A tryptophan on a strand of the target sits between the binder's first helix and first strand, its side chain in contact with both. The target is thiopurine S-methyltransferase from Cymbomonas tetramitiformis, possibly just one domain of it, and the design is a 65-residue minibinder. All structures and outcomes here are model predictions rather than experimental results.

Target sequence: MPYLAEKPNVQEVIGVEGVREAITQFIHENSALKFDECAAETPGFETWRSSKITLVLGDFFDIQEHHIGLVDKIWDRAALVAVDPALREAYVDSMDRVLRPGGQILLVTFDRAAGSLNGMRHGPPFSVPEAEVRRLFEDRYEIQLLERKNVINEYQRFQDQGVTTLYEDVFLLTKKS

Starting binder: MKRVSELSDEEFFELAKEISRELRKRGRPRPIVVMFRADGSLIYPLIPKEQIDIVREVMRRFLAS

The binder's first strand pairs with the target backbone around that tryptophan, Trp75, and its second strand pairs along target Glu12 to Val16. Each mutant is built on and compared with the current lead, initially the starting binder.

Checked in silico, p.Val4His looks like a wash. Binder Val4, in the opening loop, rests against target Lys73, which histidine only grazes. Binder Leu46 also loses contact with target Ile23 and Phe26. These contacts appear dispensable here, and the current lead stays.

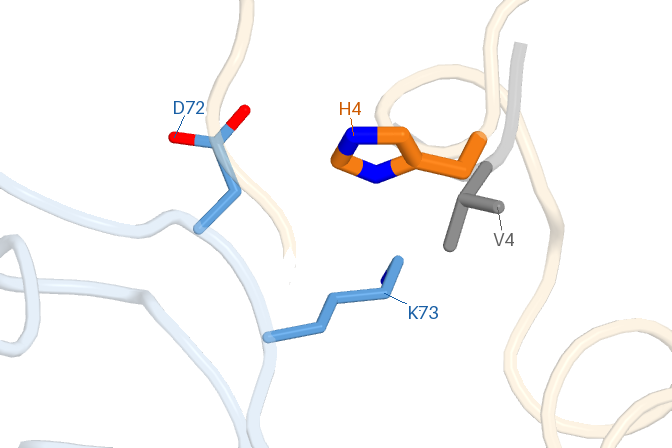
Binder p.Val4His beside target Asp72 and Lys73, with the old side chain gray, the new one orange and target residues blue. Dashes in these pictures mark polar contacts in a single prediction; some don't hold up in repeat predictions, and the text doesn't count them.

The swap p.Ile52Val seems to leave predicted affinity intact. On the binder's second helix, either side chain sits against target Val13, so the extra carbon of isoleucine probably adds little. Ile52 is retained.

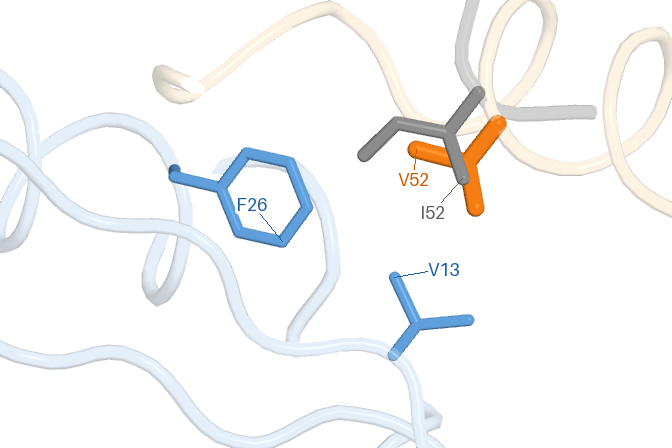
Binder p.Ile52Val with target Val13 and Phe26.

With p.Asp39Ser, the binder is expected to bind far less strongly. Binder Asp39, in the loop between the strands, has no lasting target contact, yet the serine mutant cannot be placed reliably on the target. The contacts do not explain this; aspartate may help shape the turn.

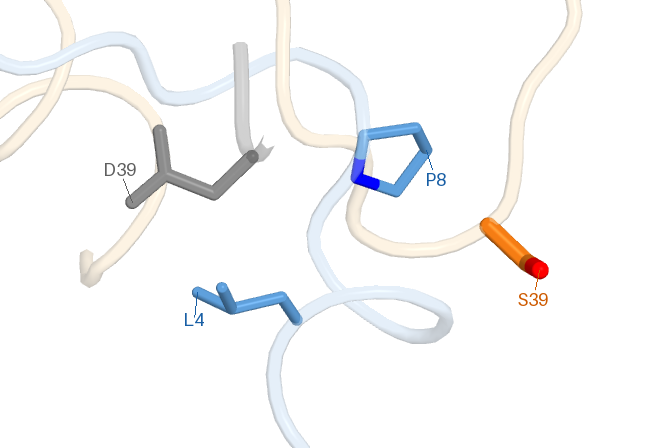
Binder p.Asp39Ser laid onto the earlier design's pose, near target Leu4 and Pro8.

With p.Leu46Phe in place, the modelled binder plausibly binds far better. Binder Leu46, just past the second strand, lies against target Glu17, Ala22, Ile23 and Phe26. Phenylalanine keeps the backbone hydrogen bond to target Val16 but settles against target Phe60 instead, as does binder Pro45. Ring-to-ring packing probably suits this hydrophobic spot. This mutant becomes the current lead.

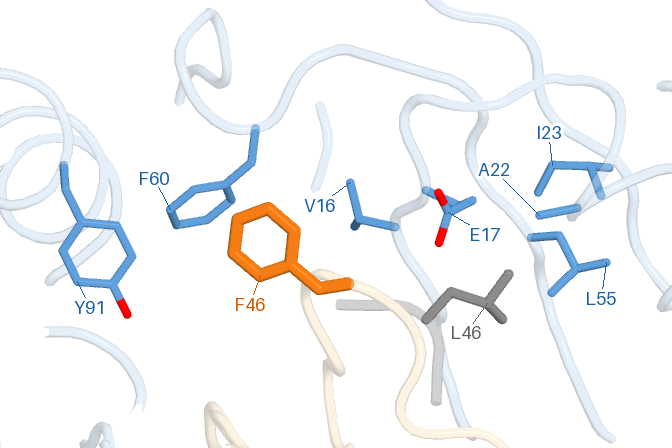
Binder p.Leu46Phe among target Val16, Glu17, Ala22, Ile23, Phe60 and Tyr91.

In silico, p.Ile47Val looks like a downgrade. In the same binder loop, Ile47 touches target Gly15 and Glu17, while valine makes no consistent contact. The backbone bond from binder Phe46 to target Val16 goes too, suggesting that the longer side chain helps seat the loop.

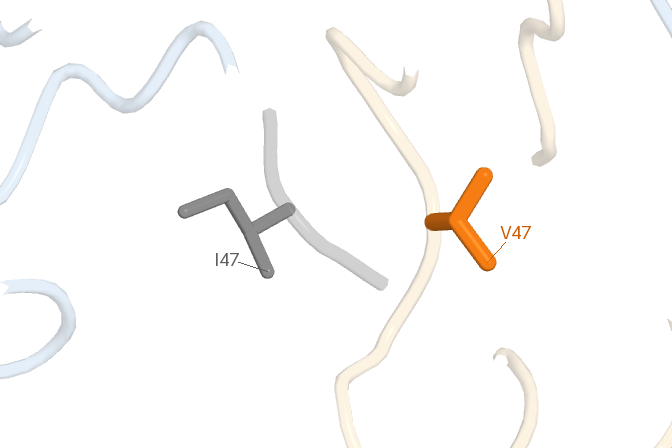
Binder p.Ile47Val, with the old binder laid onto the new pose and no target residue close enough to draw.

The swap p.Val4Phe seems to diminish predicted affinity. Like valine, the ring leans on target Lys73. Binder Leu42 and Ile47 pick up target Val13 and Phe26, but binder Ser5, Arg37 and Phe46 let go of target Asp72, Val71 and Phe60, respectively. Accommodating the ring may disturb the wider fit.

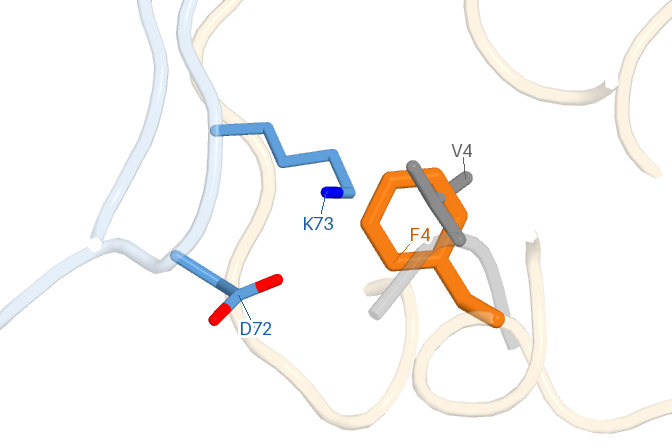
Binder p.Val4Phe beside target Asp72 and Lys73.

If the binder carries p.Ile19Ala, it is predicted to bind less strongly. This first-helix position still touches target Trp75, but a methyl group presumably covers less of the indole than isoleucine does. The bond from binder Phe46 to target Val16 is lost. New contacts, including binder Val55 on target Trp75 and a salt bridge from binder Lys49 to target Glu29, evidently do not compensate.

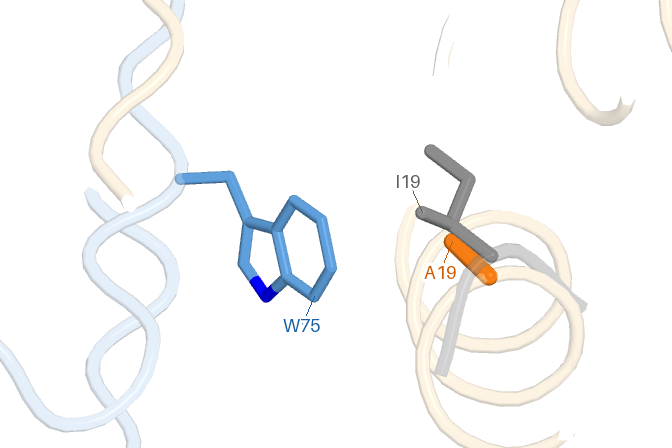
Binder p.Ile19Ala against target Trp75.

Given p.Asp39Glu, the modelled binder plausibly binds far worse. Binder Asp39 only brushes target Asn9, whereas the glutamate forms backbone hydrogen bonds with target Gln11 and Glu12. Meanwhile binder Leu42 loses its backbone bonds to target Glu12 and Ile14, and binder Ile43 leaves target Ile14. The strand pairing appears rearranged. Taken with the serine mutant, this suggests that the turn needs aspartate's particular geometry as opposed to charge alone.

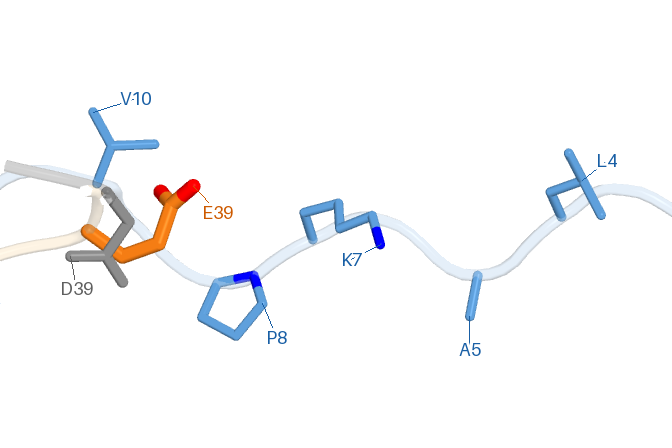
Binder p.Asp39Glu near target Leu4, Ala5, Lys7, Pro8 and Val10.

Checked computationally, p.Val4Lys looks like a large downgrade. Valine's contact with target Lys73 disappears, perhaps because the positive charges repel. Binder Asp9 forms a salt bridge with that target lysine and leaves target Leu172, while binder Ser5 and Phe46 lose their hold on target Asp72 and Val16. Since histidine is tolerated with hardly any contact, what this position disturbs may matter more than what it touches.

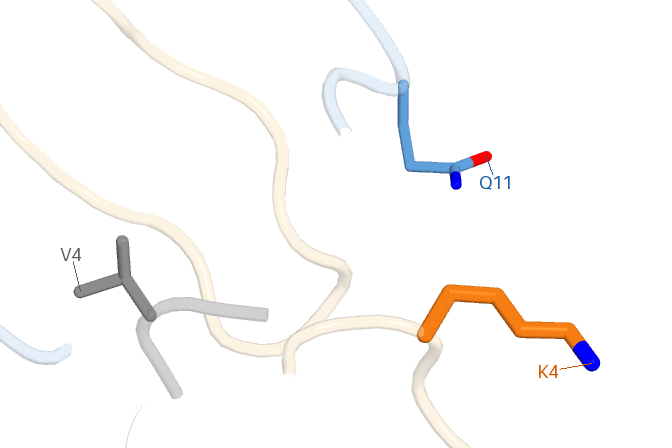
Binder p.Val4Lys near target Gln11, with the old binder laid onto the new pose.

The swap p.Leu42Glu seems to enhance predicted affinity. On the binder's second strand, glutamate preserves leucine's backbone bonds to target Glu12 and Ile14 and adds a hydrogen bond to target Gln11. A polar side chain likely suits this polar neighbor better. The mutant takes over as the current lead.

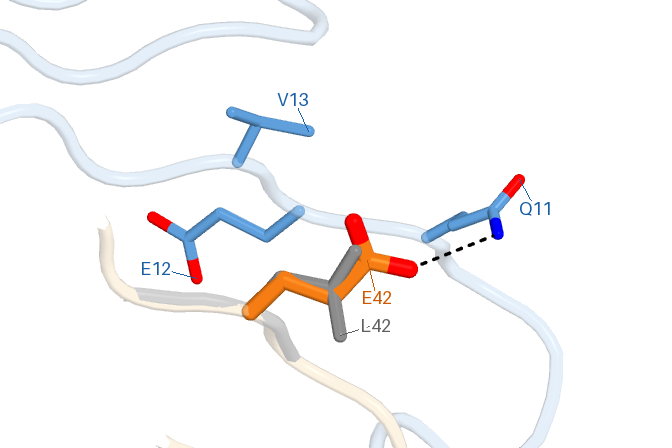
Binder p.Leu42Glu beside target Gln11, Glu12 and Val13.

Edited by p.Phe12Leu, the binder is expected to bind much less strongly. Phe12, on its first helix, nestles against target Lys73 and Leu106, which leucine scarcely reaches. The binder shifts, losing contacts with target Val71, Asp72 and Ala82. The ring probably acts as an anchor between the lysine's hydrocarbon stem and the target leucine.

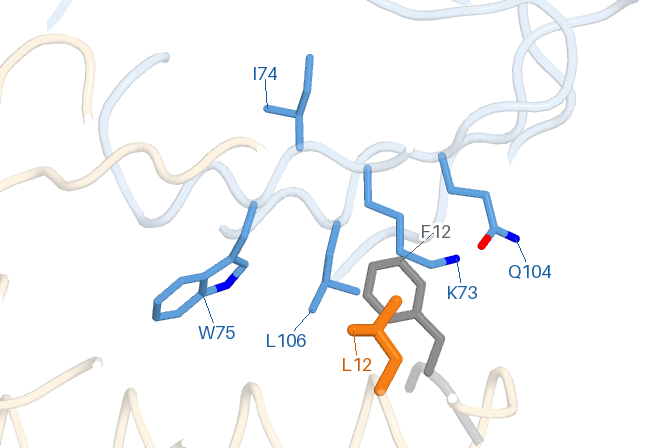
Binder p.Phe12Leu among target Lys73, Ile74, Trp75, Gln104 and Leu106.

With p.Met35Ser in place, the modelled binder plausibly binds far worse. Met35 reaches from the binder's first strand to target Phe60, Val71, Ile74 and Val98. With serine, no dependable binding arrangement emerges. A short polar side chain would presumably leave this hydrophobic pocket unfilled.

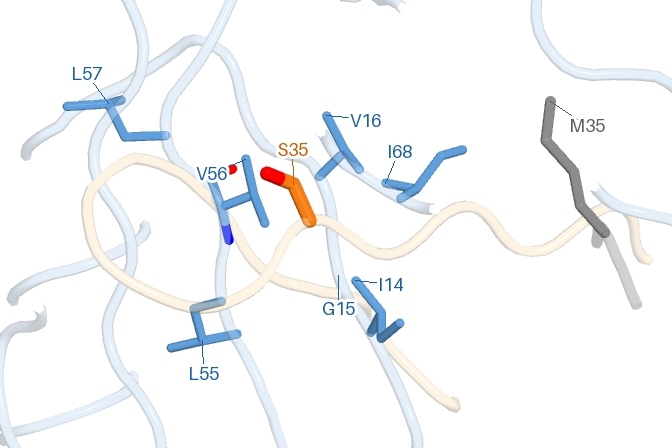
Binder p.Met35Ser laid onto the earlier design's pose, near target Ile14, Val16, Leu55, Leu57 and Ile68.

In silico, p.Tyr44Glu looks like a major downgrade. Binder Tyr44 covers target Val13 and makes second-strand backbone bonds to target Ile14 and Val16. The glutamate mutant's position on the target is uncertain. Unlike position 42, this spot probably needs nonpolar cover, and glutamate is also less inclined than tyrosine to form a strand.

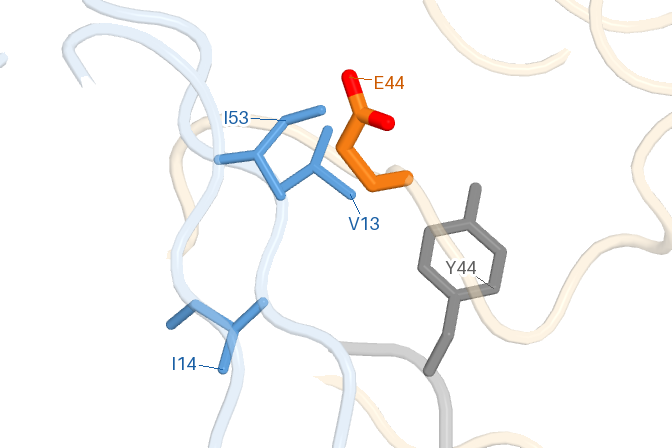
Binder p.Tyr44Glu laid onto the earlier design's pose, near target Val13, Ile14 and Ile53.

The swap p.Phe46Met seems to reduce predicted affinity. In the current lead, binder Phe46 contacts target Tyr91 as well as Phe60. Methionine keeps target Phe60 and the backbone bond to target Val16 but misses the tyrosine. As both leucine and methionine trail phenylalanine, a flat ring seems the best match for these aromatic neighbors.

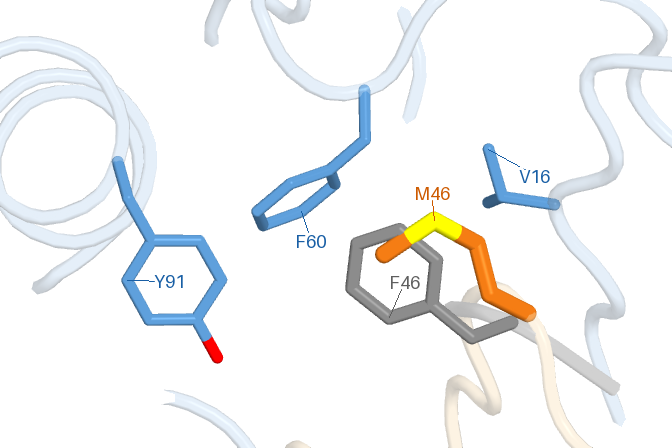
Binder p.Phe46Met with target Val16, Phe60 and Tyr91.

If the binder carries p.Pro29Asp, it is predicted to bind more strongly. Pro29, in the loop before the binder's first strand, simply rests on target Arg77. Aspartate forms a salt bridge with that arginine and a hydrogen bond to target Tyr155, likely making better use of both polar groups. This mutant is the new current lead.

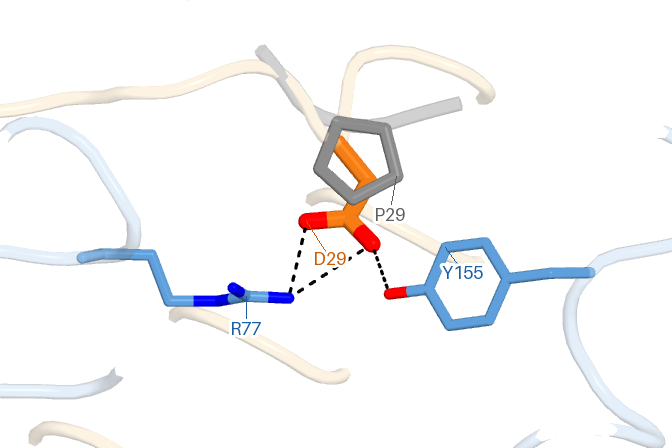
Binder p.Pro29Asp with target Arg77 and Tyr155.

Given p.Ile43Phe, the modelled binder plausibly binds worse. Ile43, on its second strand, fits against target Ile14 and Ile68. Phenylalanine keeps these and also reaches target Val16 and Ile63, while binder Val33 gains target Asp76. The added contacts do not account for the decline; the ring may crowd the site, or branched isoleucine may support the strand better.

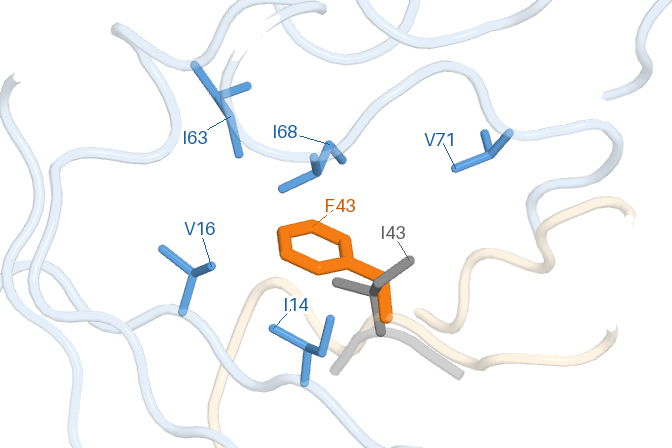
Binder p.Ile43Phe among target Ile14, Val16, Ile63, Ile68 and Val71.

Checked in silico, p.Phe13Trp looks like an even trade. Either ring on the binder's first helix lies across target Leu106, Leu146, Glu147 and Val170, and in the mutant binder Phe12 also touches target Trp75. The patch apparently accepts a larger ring without rewarding it, so Phe13 stays.

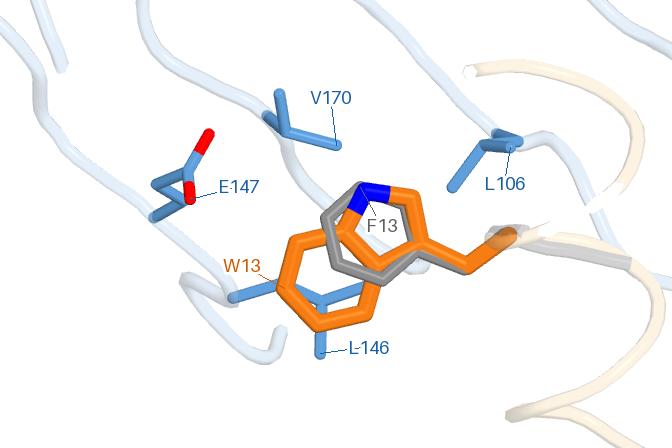
Binder p.Phe13Trp against target Leu106, Leu146, Glu147 and Val170.

The best design overall is p.Pro29Asp+p.Leu42Glu+p.Leu46Phe, predicted to bind far better than the starting binder, with a confidently modelled interface. The hydrogen bond from binder Glu42 to target Gln11 does not persist in this model, so that explanation remains tentative.

Final binder: MKRVSELSDEEFFELAKEISRELRKRGRDRPIVVMFRADGSEIYPFIPKEQIDIVREVMRRFLAS

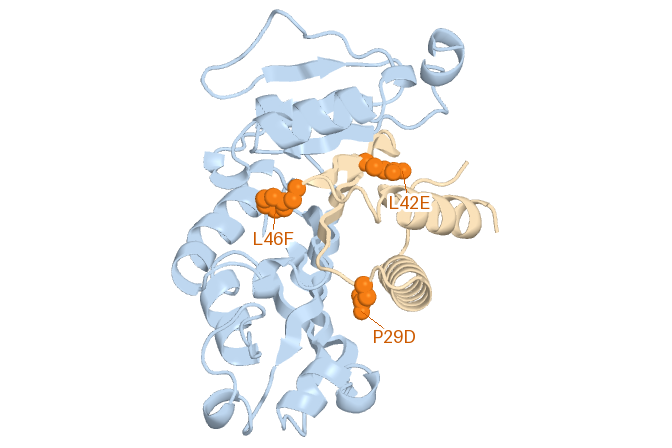
The final complex, target pale blue and binder pale orange, with side chains that differ from the start as orange spheres.

For this target, the predictions favor paired strands backed by well-fitted hydrophobic side chains. Binder Ile32, Val34 and Phe36 bond to the target backbone between Asp72 and Arg77, while binder Glu42, Tyr44 and Phe46 do so between Glu12 and Val16. On the binder, position 35 wants a long nonpolar side chain for the pocket by target Ile74, and position 46 an aromatic ring for target Phe60. Rings are also favored at binder 12, 13 and 44, facing target Lys73, Leu106 and Val13, as is isoleucine at 19, 43 and 47. Acidic residues suit binder 29, opposite target Arg77, and binder 42, while Asp39 is best kept despite making little contact.

The predictions argue against shrinking binder positions 12, 19, 35 or 47, putting glutamate at 44, adding a ring at 43, or placing lysine or phenylalanine at 4. They favor keeping the strand pairing intact over simply gathering more contacts.